The surface of IraM, an anti-adapter protein from Escherichia coli, that this nanobody covers is made of largely nonpolar strands, a neighbouring proline-rich loop and part of a helix. All structures and binding effects described here are computed, and none has been measured. Residues are numbered sequentially along each chain, not by an antibody scheme.

The target sequence is MKWIVIDTIIQPSCGISFSAIWGNMKMIIWYQSTIFLPPGSIFTPVKSGIILKDKEYPITIYNIAPFNKDLWSLLKSSQGCPP

The starting nanobody is QVQLQESGGGLVEAGGSLRLSCLGSGLTISDMVMGWFRQAPGKEREFVASIGPSGSIINYADSVKGRFTISRDNAKNTVYLQMSSLKPEDTAVYYCAGFDSDSDAVWGQGTQVTVSS

Computed backbone of the complex, before any changes:
């Protein structure tokens, strides 16, 4: 399944990125900041990371959860790392 | 009340060209990721093309690469899909969609594209 990146928040202090993404529903994905996924990017999650522009990138995906506007607003305003 | 409105669909011969337009009405699209999707009869809606807010992040489905071009004119609040080298398998209803983090996805009502062989 391909996901469209809507927006991305980078937490440089802990190397974690958060993206709002759309596929068949709106989601938030937490992942290793070794790759940047700007708004408009399309990727496919796979076992060890993602496929972006037909190339596999081995990155850690920490979590995927349904989008929640209050959570997203907190992430946008927060500079802390998740527990 | 707030709509994306597609236009420019129609009947065209194989090998021909069409330009689809998607106008935002009551909705400013300049900060949105915009996309084109299509649905042929009896099939699921499929991705065609997308363009980021800046206009610099663009993606195409493999089936349309090299034949279709997505663009946006934020001053006119409009997204375009230039279709060329059209094939019968491009026949579908084409939908414009807008995505941002502050609201639900917005979809147009669709425009029919029919490519005759």
């Amino acid at each position: 399944m391909k996901w469209i990146v809507i927006d991305t928040i980078i937490q440089p202090s802990c190397g974690i990125s958060f993206s709002a993404i759309w596929g068949n529903m709106k989601m938030i994905i937490w992942y290793q900041s070794t790759i940047f996924l700007p708004p408009g990017s399309i990727f496919t999650p796979v076992k060890s990371g993602i496929i972006l522009k037909d190339k596999e990138y081995p990155i850690t995906i920490y979590n995927i959860a349904p989008f929640n506007k209050d959570l997203w607003s907190l992430l946008k305003s927060s500079q802390g790392c998740p527990p | 009340q707030v709509q994306l409105q597609e236009s420019g669909g129609g009947l065209v011969e194989a090998g021909g060209s069409l330009r689809l337009s998607c106008l935002g009405s009551g909705l400013t699209i300049s900060d949105m990721v915009m996309g084109w999707f299509r649905q042929a009869p009896g099939k699921e809606r499929e991705f065609v093309a997308s363009i980021g807010p800046s206009g610099s992040i663009i993606n195409y489905a493999d089936s349309v690469k090299g034949r279709f071009t997505i663009s946006r004119d934020n001053a006119k609040n409009t997204v375009y899909l230039q279709m060329s080298s059209l094939k019968p398998e491009d026949t579908a209803v084409y939908y414009c969609a807008g995505f941002d983090s502050d609201s639900d996805a917005v979809w147009g009502q669709g425009t029919q594209v029919t490519v005759s062989s």

At the outset, the binder's CDR1 and CDR2 lie against target Pro38, Pro39, Gly40 and Ile42. CDR3 makes backbone hydrogen bonds to target Lys26 and rests on Ile6, Trp22 and Trp72, while framework aromatics add contacts with Ile4, Trp22 and Ile42. Each mutant is built on the best design so far and compared with it.

The mutant I57T/D102S is predicted to weaken binding. In CDR2, Ile57 lies against target Pro38 and Gly40, while Asp102 in CDR3 only grazes target Lys26 and Lys76. The changes remove nonpolar surface and a negative charge near lysines, but the mutant has no reliable pose to show which matters.

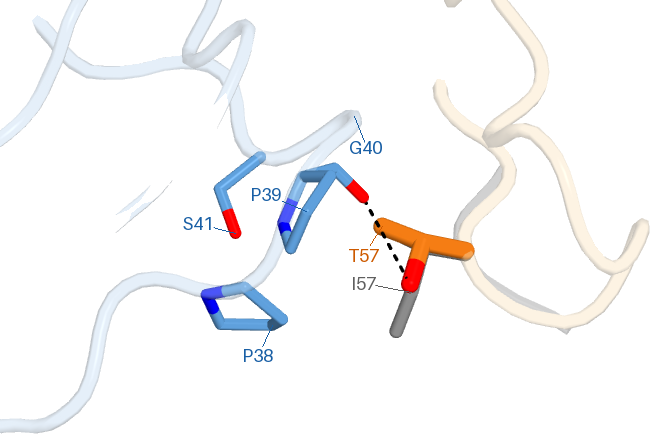
I57T near target Pro38, Pro39 and Gly40, with the old side chain gray, the new one orange and target residues blue. These views use one predicted model apiece and draw its polar contacts as dashes; some don't hold up in repeat predictions, and the text doesn't count them.

With S101T/A105M, computed binding is essentially unchanged. In CDR3, Thr101 keeps the contact with target Trp72 and adds Phe67, but loses serine's backbone hydrogen bond to Lys26. Met105 rests on target Trp22, which alanine hardly reaches. The gains and the loss may cancel.

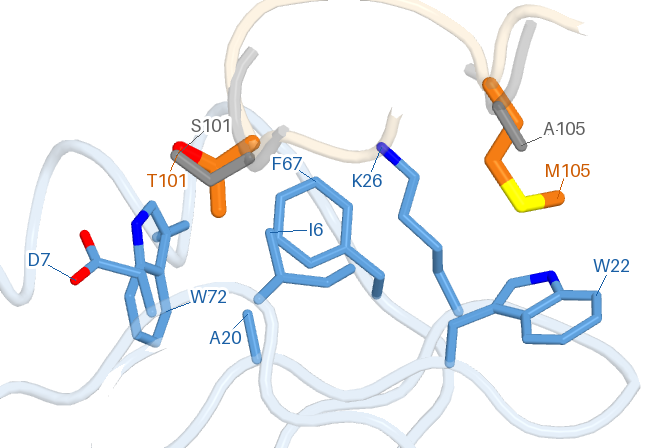
S101T/A105M beside target Trp22, Lys26, Phe67 and Trp72.

Computed binding goes down for V33E/S50E. Val33 in CDR1 sits on target Pro39 and Gly40, and Ser50 in CDR2 brushes target Gly40 and Ile42. Two long, charged side chains may be hard to accommodate here, although the mutant cannot be placed with confidence.

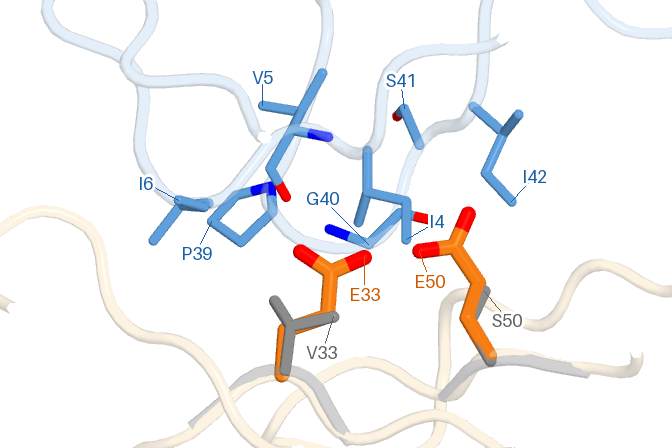
V33E/S50E, laid onto the earlier pose, near target Pro39, Gly40 and Ile42.

F99I/S101G is predicted to weaken binding. The changes remove the CDR3 ring that lies on target Ile6 and Trp22, and the serine side chain that meets target Trp72. Lost packing and a more flexible loop are plausible causes, but the pose is uncertain.

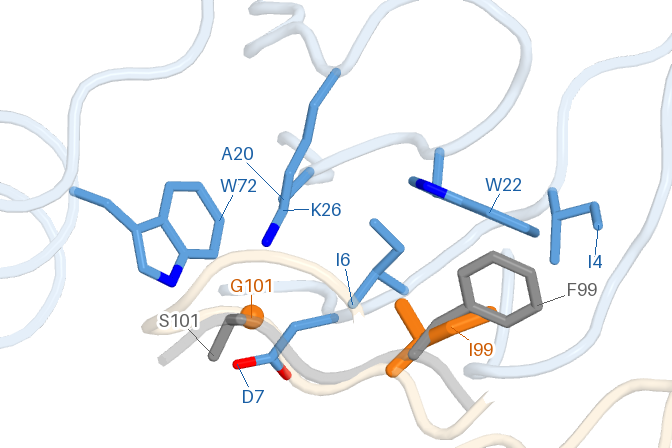
F99I/S101G near target Ile6, Trp22 and Trp72.

For S50H/G52R, computed binding falls. Both original CDR2 residues are small and only skim the target, Ser50 at Gly40 and Ile42, and Gly52 at Pro39 and Gly40. Bulky replacements may crowd this loop, though no dependable pose emerges to confirm it.

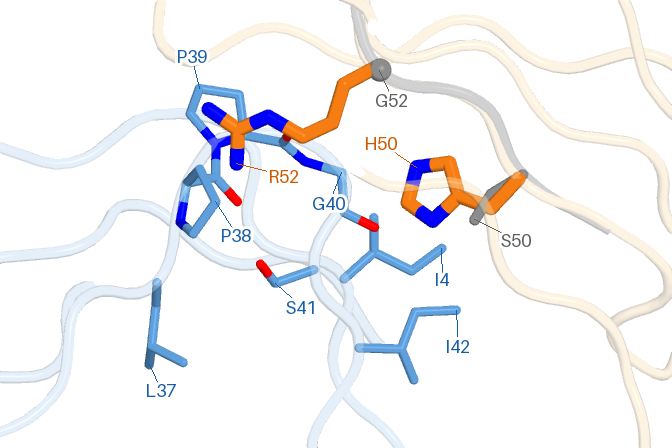
S50H/G52R, laid onto the earlier pose, beside target Pro39, Gly40 and Ile42.

The pair V33G/A105V lowers computed binding. Glycine removes the side chain that covers target Pro39 and Gly40, while valine enlarges a residue at the edge of target Trp22. The mutant's position on the target is unresolved, and the two effects cannot be separated.

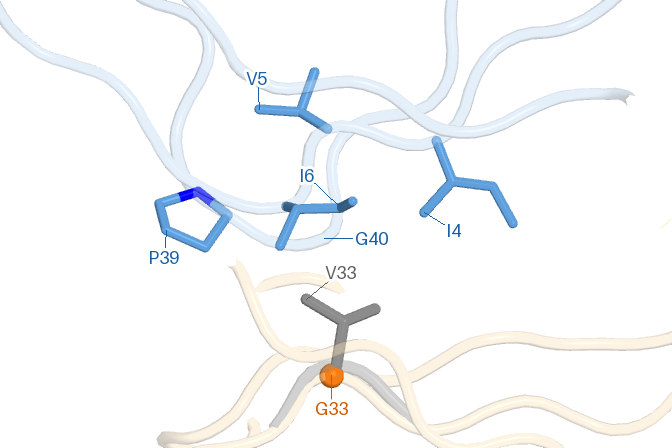
V33G, laid onto the earlier pose, near target Ile6, Pro39 and Gly40.

I57H/N59V is predicted to weaken binding. In CDR2, Asn59 hydrogen-bonds to the backbone of target Gly40 and touches Ile42, and a valine side chain cannot make that bond. Histidine also puts a polar ring where Ile57 meets target Pro38 and Gly40. Without a trustworthy pose, either explanation is tentative.

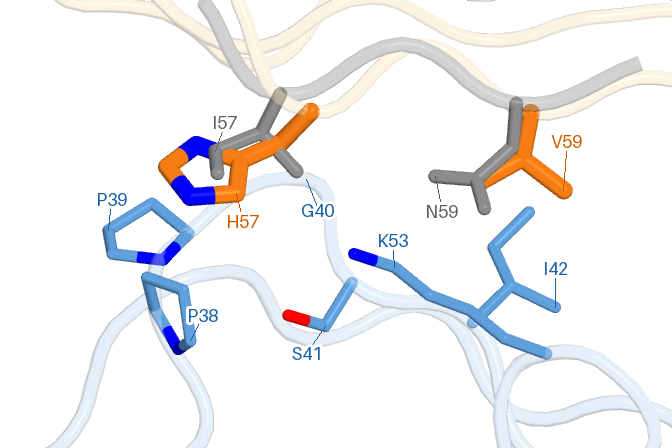
I57H/N59V near target Pro38, Gly40, Ile42 and Lys53.

I57F/S103D leaves computed binding about where it is. Phe57 covers target Pro38 and Gly40 as isoleucine does, and Asp103 in CDR3 retains the hydrogen bond to target Lys26. That bond uses the binder's backbone, which may explain its tolerance of a new side chain.

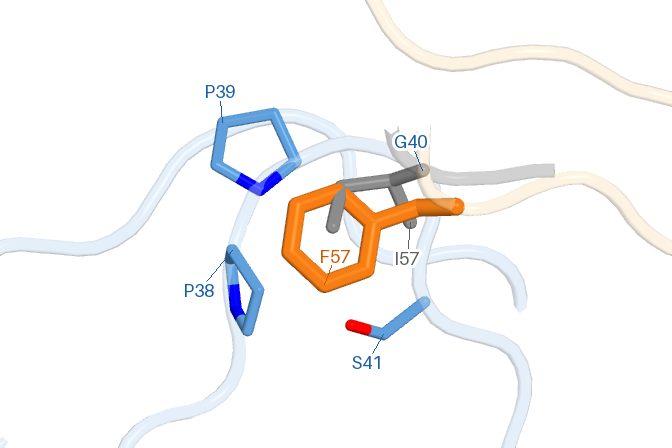
I57F against target Pro38, Pro39 and Gly40.

Under V33R/N59S, computed binding goes down. A long, charged arginine replaces the compact valine on target Pro39 and Gly40, and serine may be too short to reproduce Asn59's bond to the target backbone. The pose is too doubtful to test either idea.

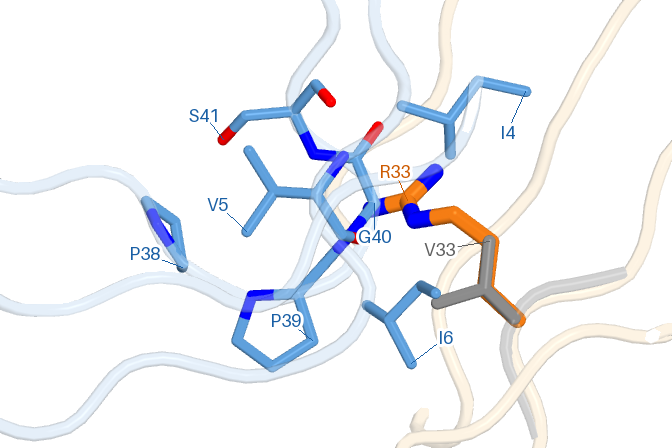
V33R, laid onto the earlier pose, near target Ile6, Pro39 and Gly40.

N59D/D100S is predicted to strengthen binding greatly, and becomes the best design so far. Asp59 hydrogen-bonds to the backbone of target Ile42 instead of Gly40, still lies against Ile42, and forms a salt bridge with target Lys53. Ser100 in CDR3 keeps aspartate's backbone bond to target Lys26. Elsewhere, binder Ser50 bonds to the Gly40 backbone, the backbone of binder Ile58 bonds to Lys53, and binder Phe37 reaches target Ile4. The new charge pair is an attractive explanation, although neither change is tested alone.

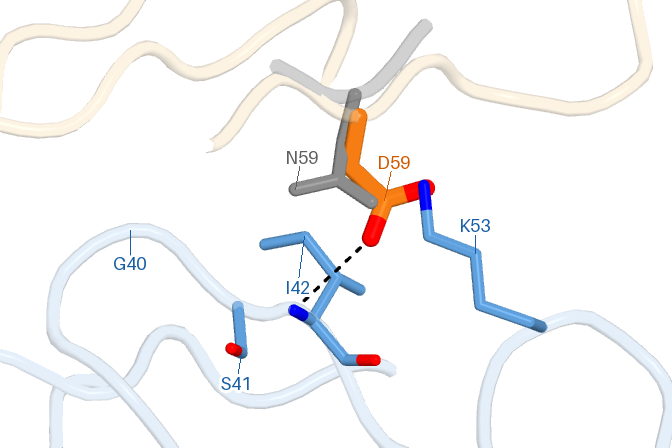
N59D with target Gly40, Ser41, Ile42 and Lys53.

Computed binding goes up with S101V/A105V, and both changes are carried forward. Ser101 at this stage contacts only target Trp72, whereas Val101 meets both Phe67 and Trp72 and restores the backbone bond to Lys26. Val105 settles on target Trp22, which alanine merely grazes. Small nonpolar side chains appear to suit these aromatic surfaces, and the earlier loss with A105V may reflect its partner V33G.

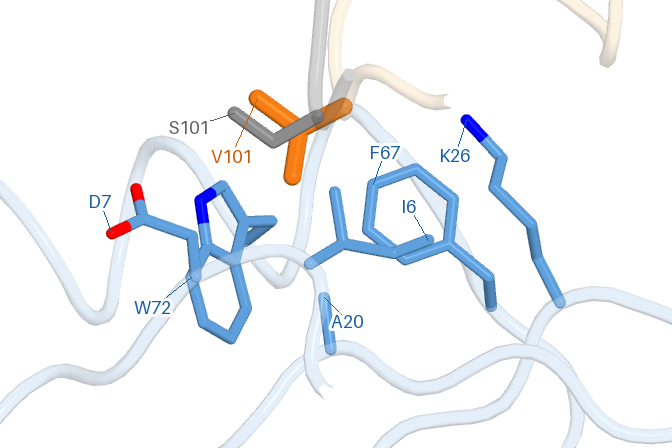
S101V beside target Lys26, Phe67 and Trp72.

G52R/F99L is predicted to weaken binding sharply. Arg52 presses on target Pro39, where glycine makes little contact. Leu99 keeps target Ile4 and Trp22 but gives up Ile6, which binder Val101 now reaches. Binder Ile57 also loses target Gly40, and Ile58 its bond to target Lys53, suggesting that CDR2 is displaced as well as CDR3 being repacked.

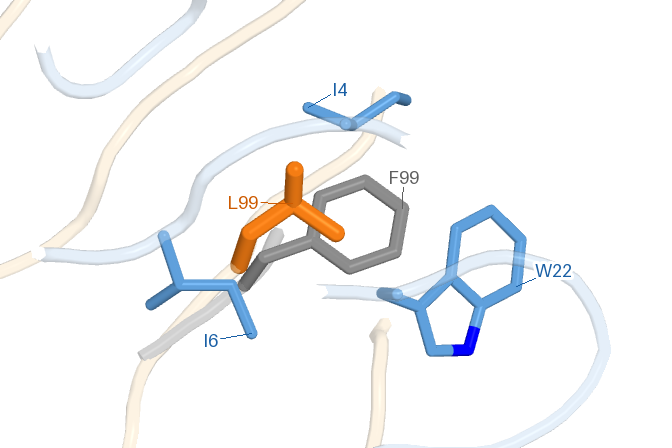
F99L among target Ile4, Ile6 and Trp22.

With P53L/V101L, computed binding drops steeply. In CDR2, Leu53 is as loosely associated with target Pro39 as proline is. Leu101 keeps valine's contacts and adds target Ile6 and Asp7, while binder Phe47 gains target Lys2. These contacts do not explain the drop; lost proline rigidity or crowding beside a charged residue might.

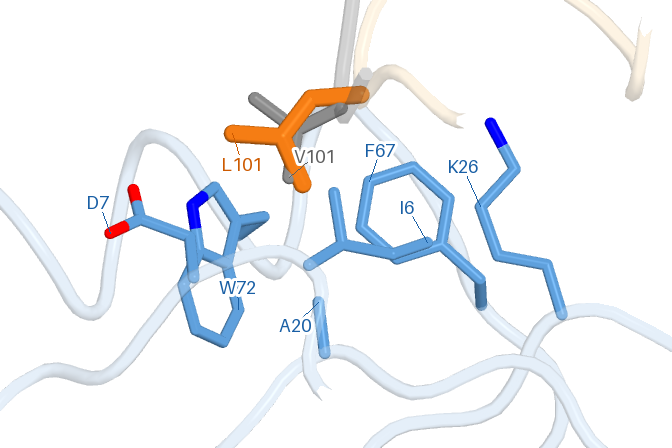
V101L near target Ile6, Asp7, Phe67 and Trp72.

V33T/I57E is predicted to weaken binding. Thr33 hydrogen-bonds to the backbones of target Val5 and Gly40, but gives up valine's packing on Ile6 and Pro39, and binder Ser50 loses its own bond to Gly40. Glu57 retains target Pro38 and Gly40, now with a charge beside them. The new bonds seem not to repay the lost nonpolar contact and the cost of shedding water.

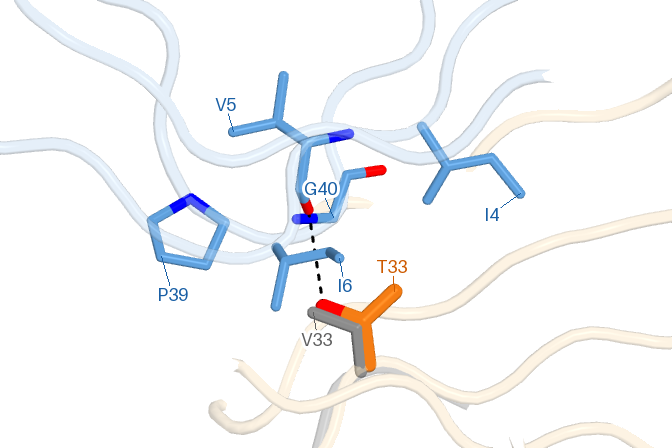
V33T beside target Val5, Ile6, Pro39 and Gly40.

Computed binding falls a long way for P53A/V101I. Ala53 has no consistent target contact, losing proline's light touch on Pro39. Ile101, like leucine, extends to target Ile6 and Asp7 while keeping Lys26, Phe67 and Trp72. Again proline is removed and position 101 enlarged together, so the cause remains ambiguous.

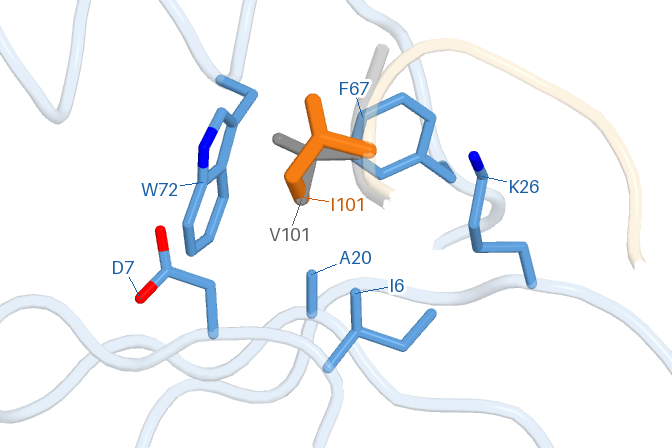
V101I near target Ile6, Asp7, Phe67 and Trp72.

S50D/I57T is predicted to strengthen binding, making it the best design so far. Asp50 lies against target Gly40 and Ile42 without serine's hydrogen bond, Thr57 exchanges target Pro38 for Pro39 while keeping Gly40, and binder Phe37 loses target Ile4. The contacts offer no clear reason for the gain. Since I57T earlier accompanies a loss, its effect may depend on the other changes present.

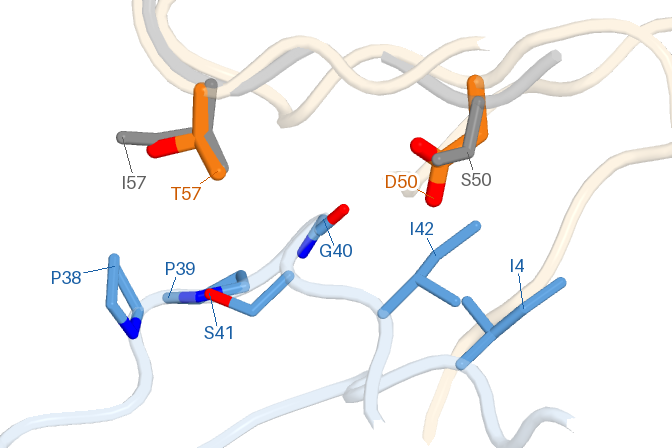
S50D/I57T beside target Pro38, Pro39, Gly40 and Ile42.

For D50S/P53Y, computed binding goes down markedly. Ser50 recovers its bond to the backbone of target Gly40 but lacks aspartate's packing on Gly40 and Ile42. Tyr53 stays on target Pro39 and hydrogen-bonds to Asp7, and binder Phe37 regains target Ile4. The added bonds do not account for the result, which could reflect the loss of Asp50, of the conformational restraint of Pro53, or both.

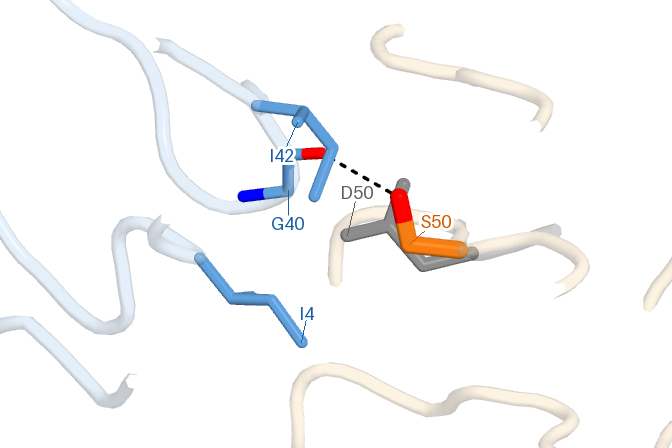
D50S near target Ile4, Gly40 and Ile42.

The best design overall carries S50D/I57T/N59D/D100S/S101V/A105V and is predicted to bind far more strongly than the starting nanobody, with moderate confidence in its modelled interface.

Its sequence is QVQLQESGGGLVEAGGSLRLSCLGSGLTISDMVMGWFRQAPGKEREFVADIGPSGSTIDYADSVKGRFTISRDNAKNTVYLQMSSLKPEDTAVYYCAGFSVDSDVVWGQGTQVTVSS

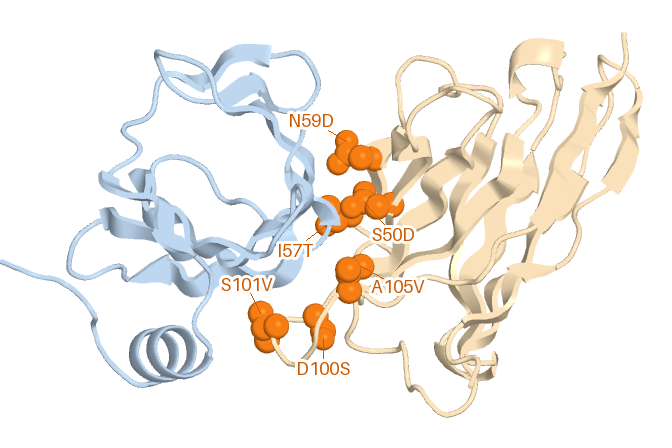
The whole final complex, with the target pale blue, the binder pale orange and side chains that differ from the start as orange spheres.

The predictions favor a binder that covers the nonpolar surface of IraM closely and meets its flanking lysines with acidic side chains. The nonpolar core uses a compact valine at binder position 33 on target Ile6, Pro39 and Gly40, and an aromatic ring at 99 across target Ile4, Ile6 and Trp22. Valines at 101 and 105 suit target Phe67, Trp72 and Trp22, supported by binder Phe37 and Trp107 on Trp22 and Phe47 on Ile42.

At the edges, the favored design pairs binder Asp59 with target Lys53, Asp102 with target Lys69, and Lys65 with target Asp54, although binder Asp62 lies close to that same negative charge. The CDR3 backbone at 100, 101 and 103 holds target Lys26. Along the target's Pro39 to Ile42 stretch, the predictions favor the short Asp50 and Thr57 together, with Gly52 and Pro53 retained.

The changes to avoid are those seen only in mutants with weaker computed binding: glycine or polar residues at 33, glutamate or histidine at 50, arginine at 52, replacement of Pro53, aliphatic residues at 99, and leucine or isoleucine at 101. Because every mutant carries a pair of changes, these are preferences inferred from combinations, and extra contacts alone do not ensure stronger predicted binding.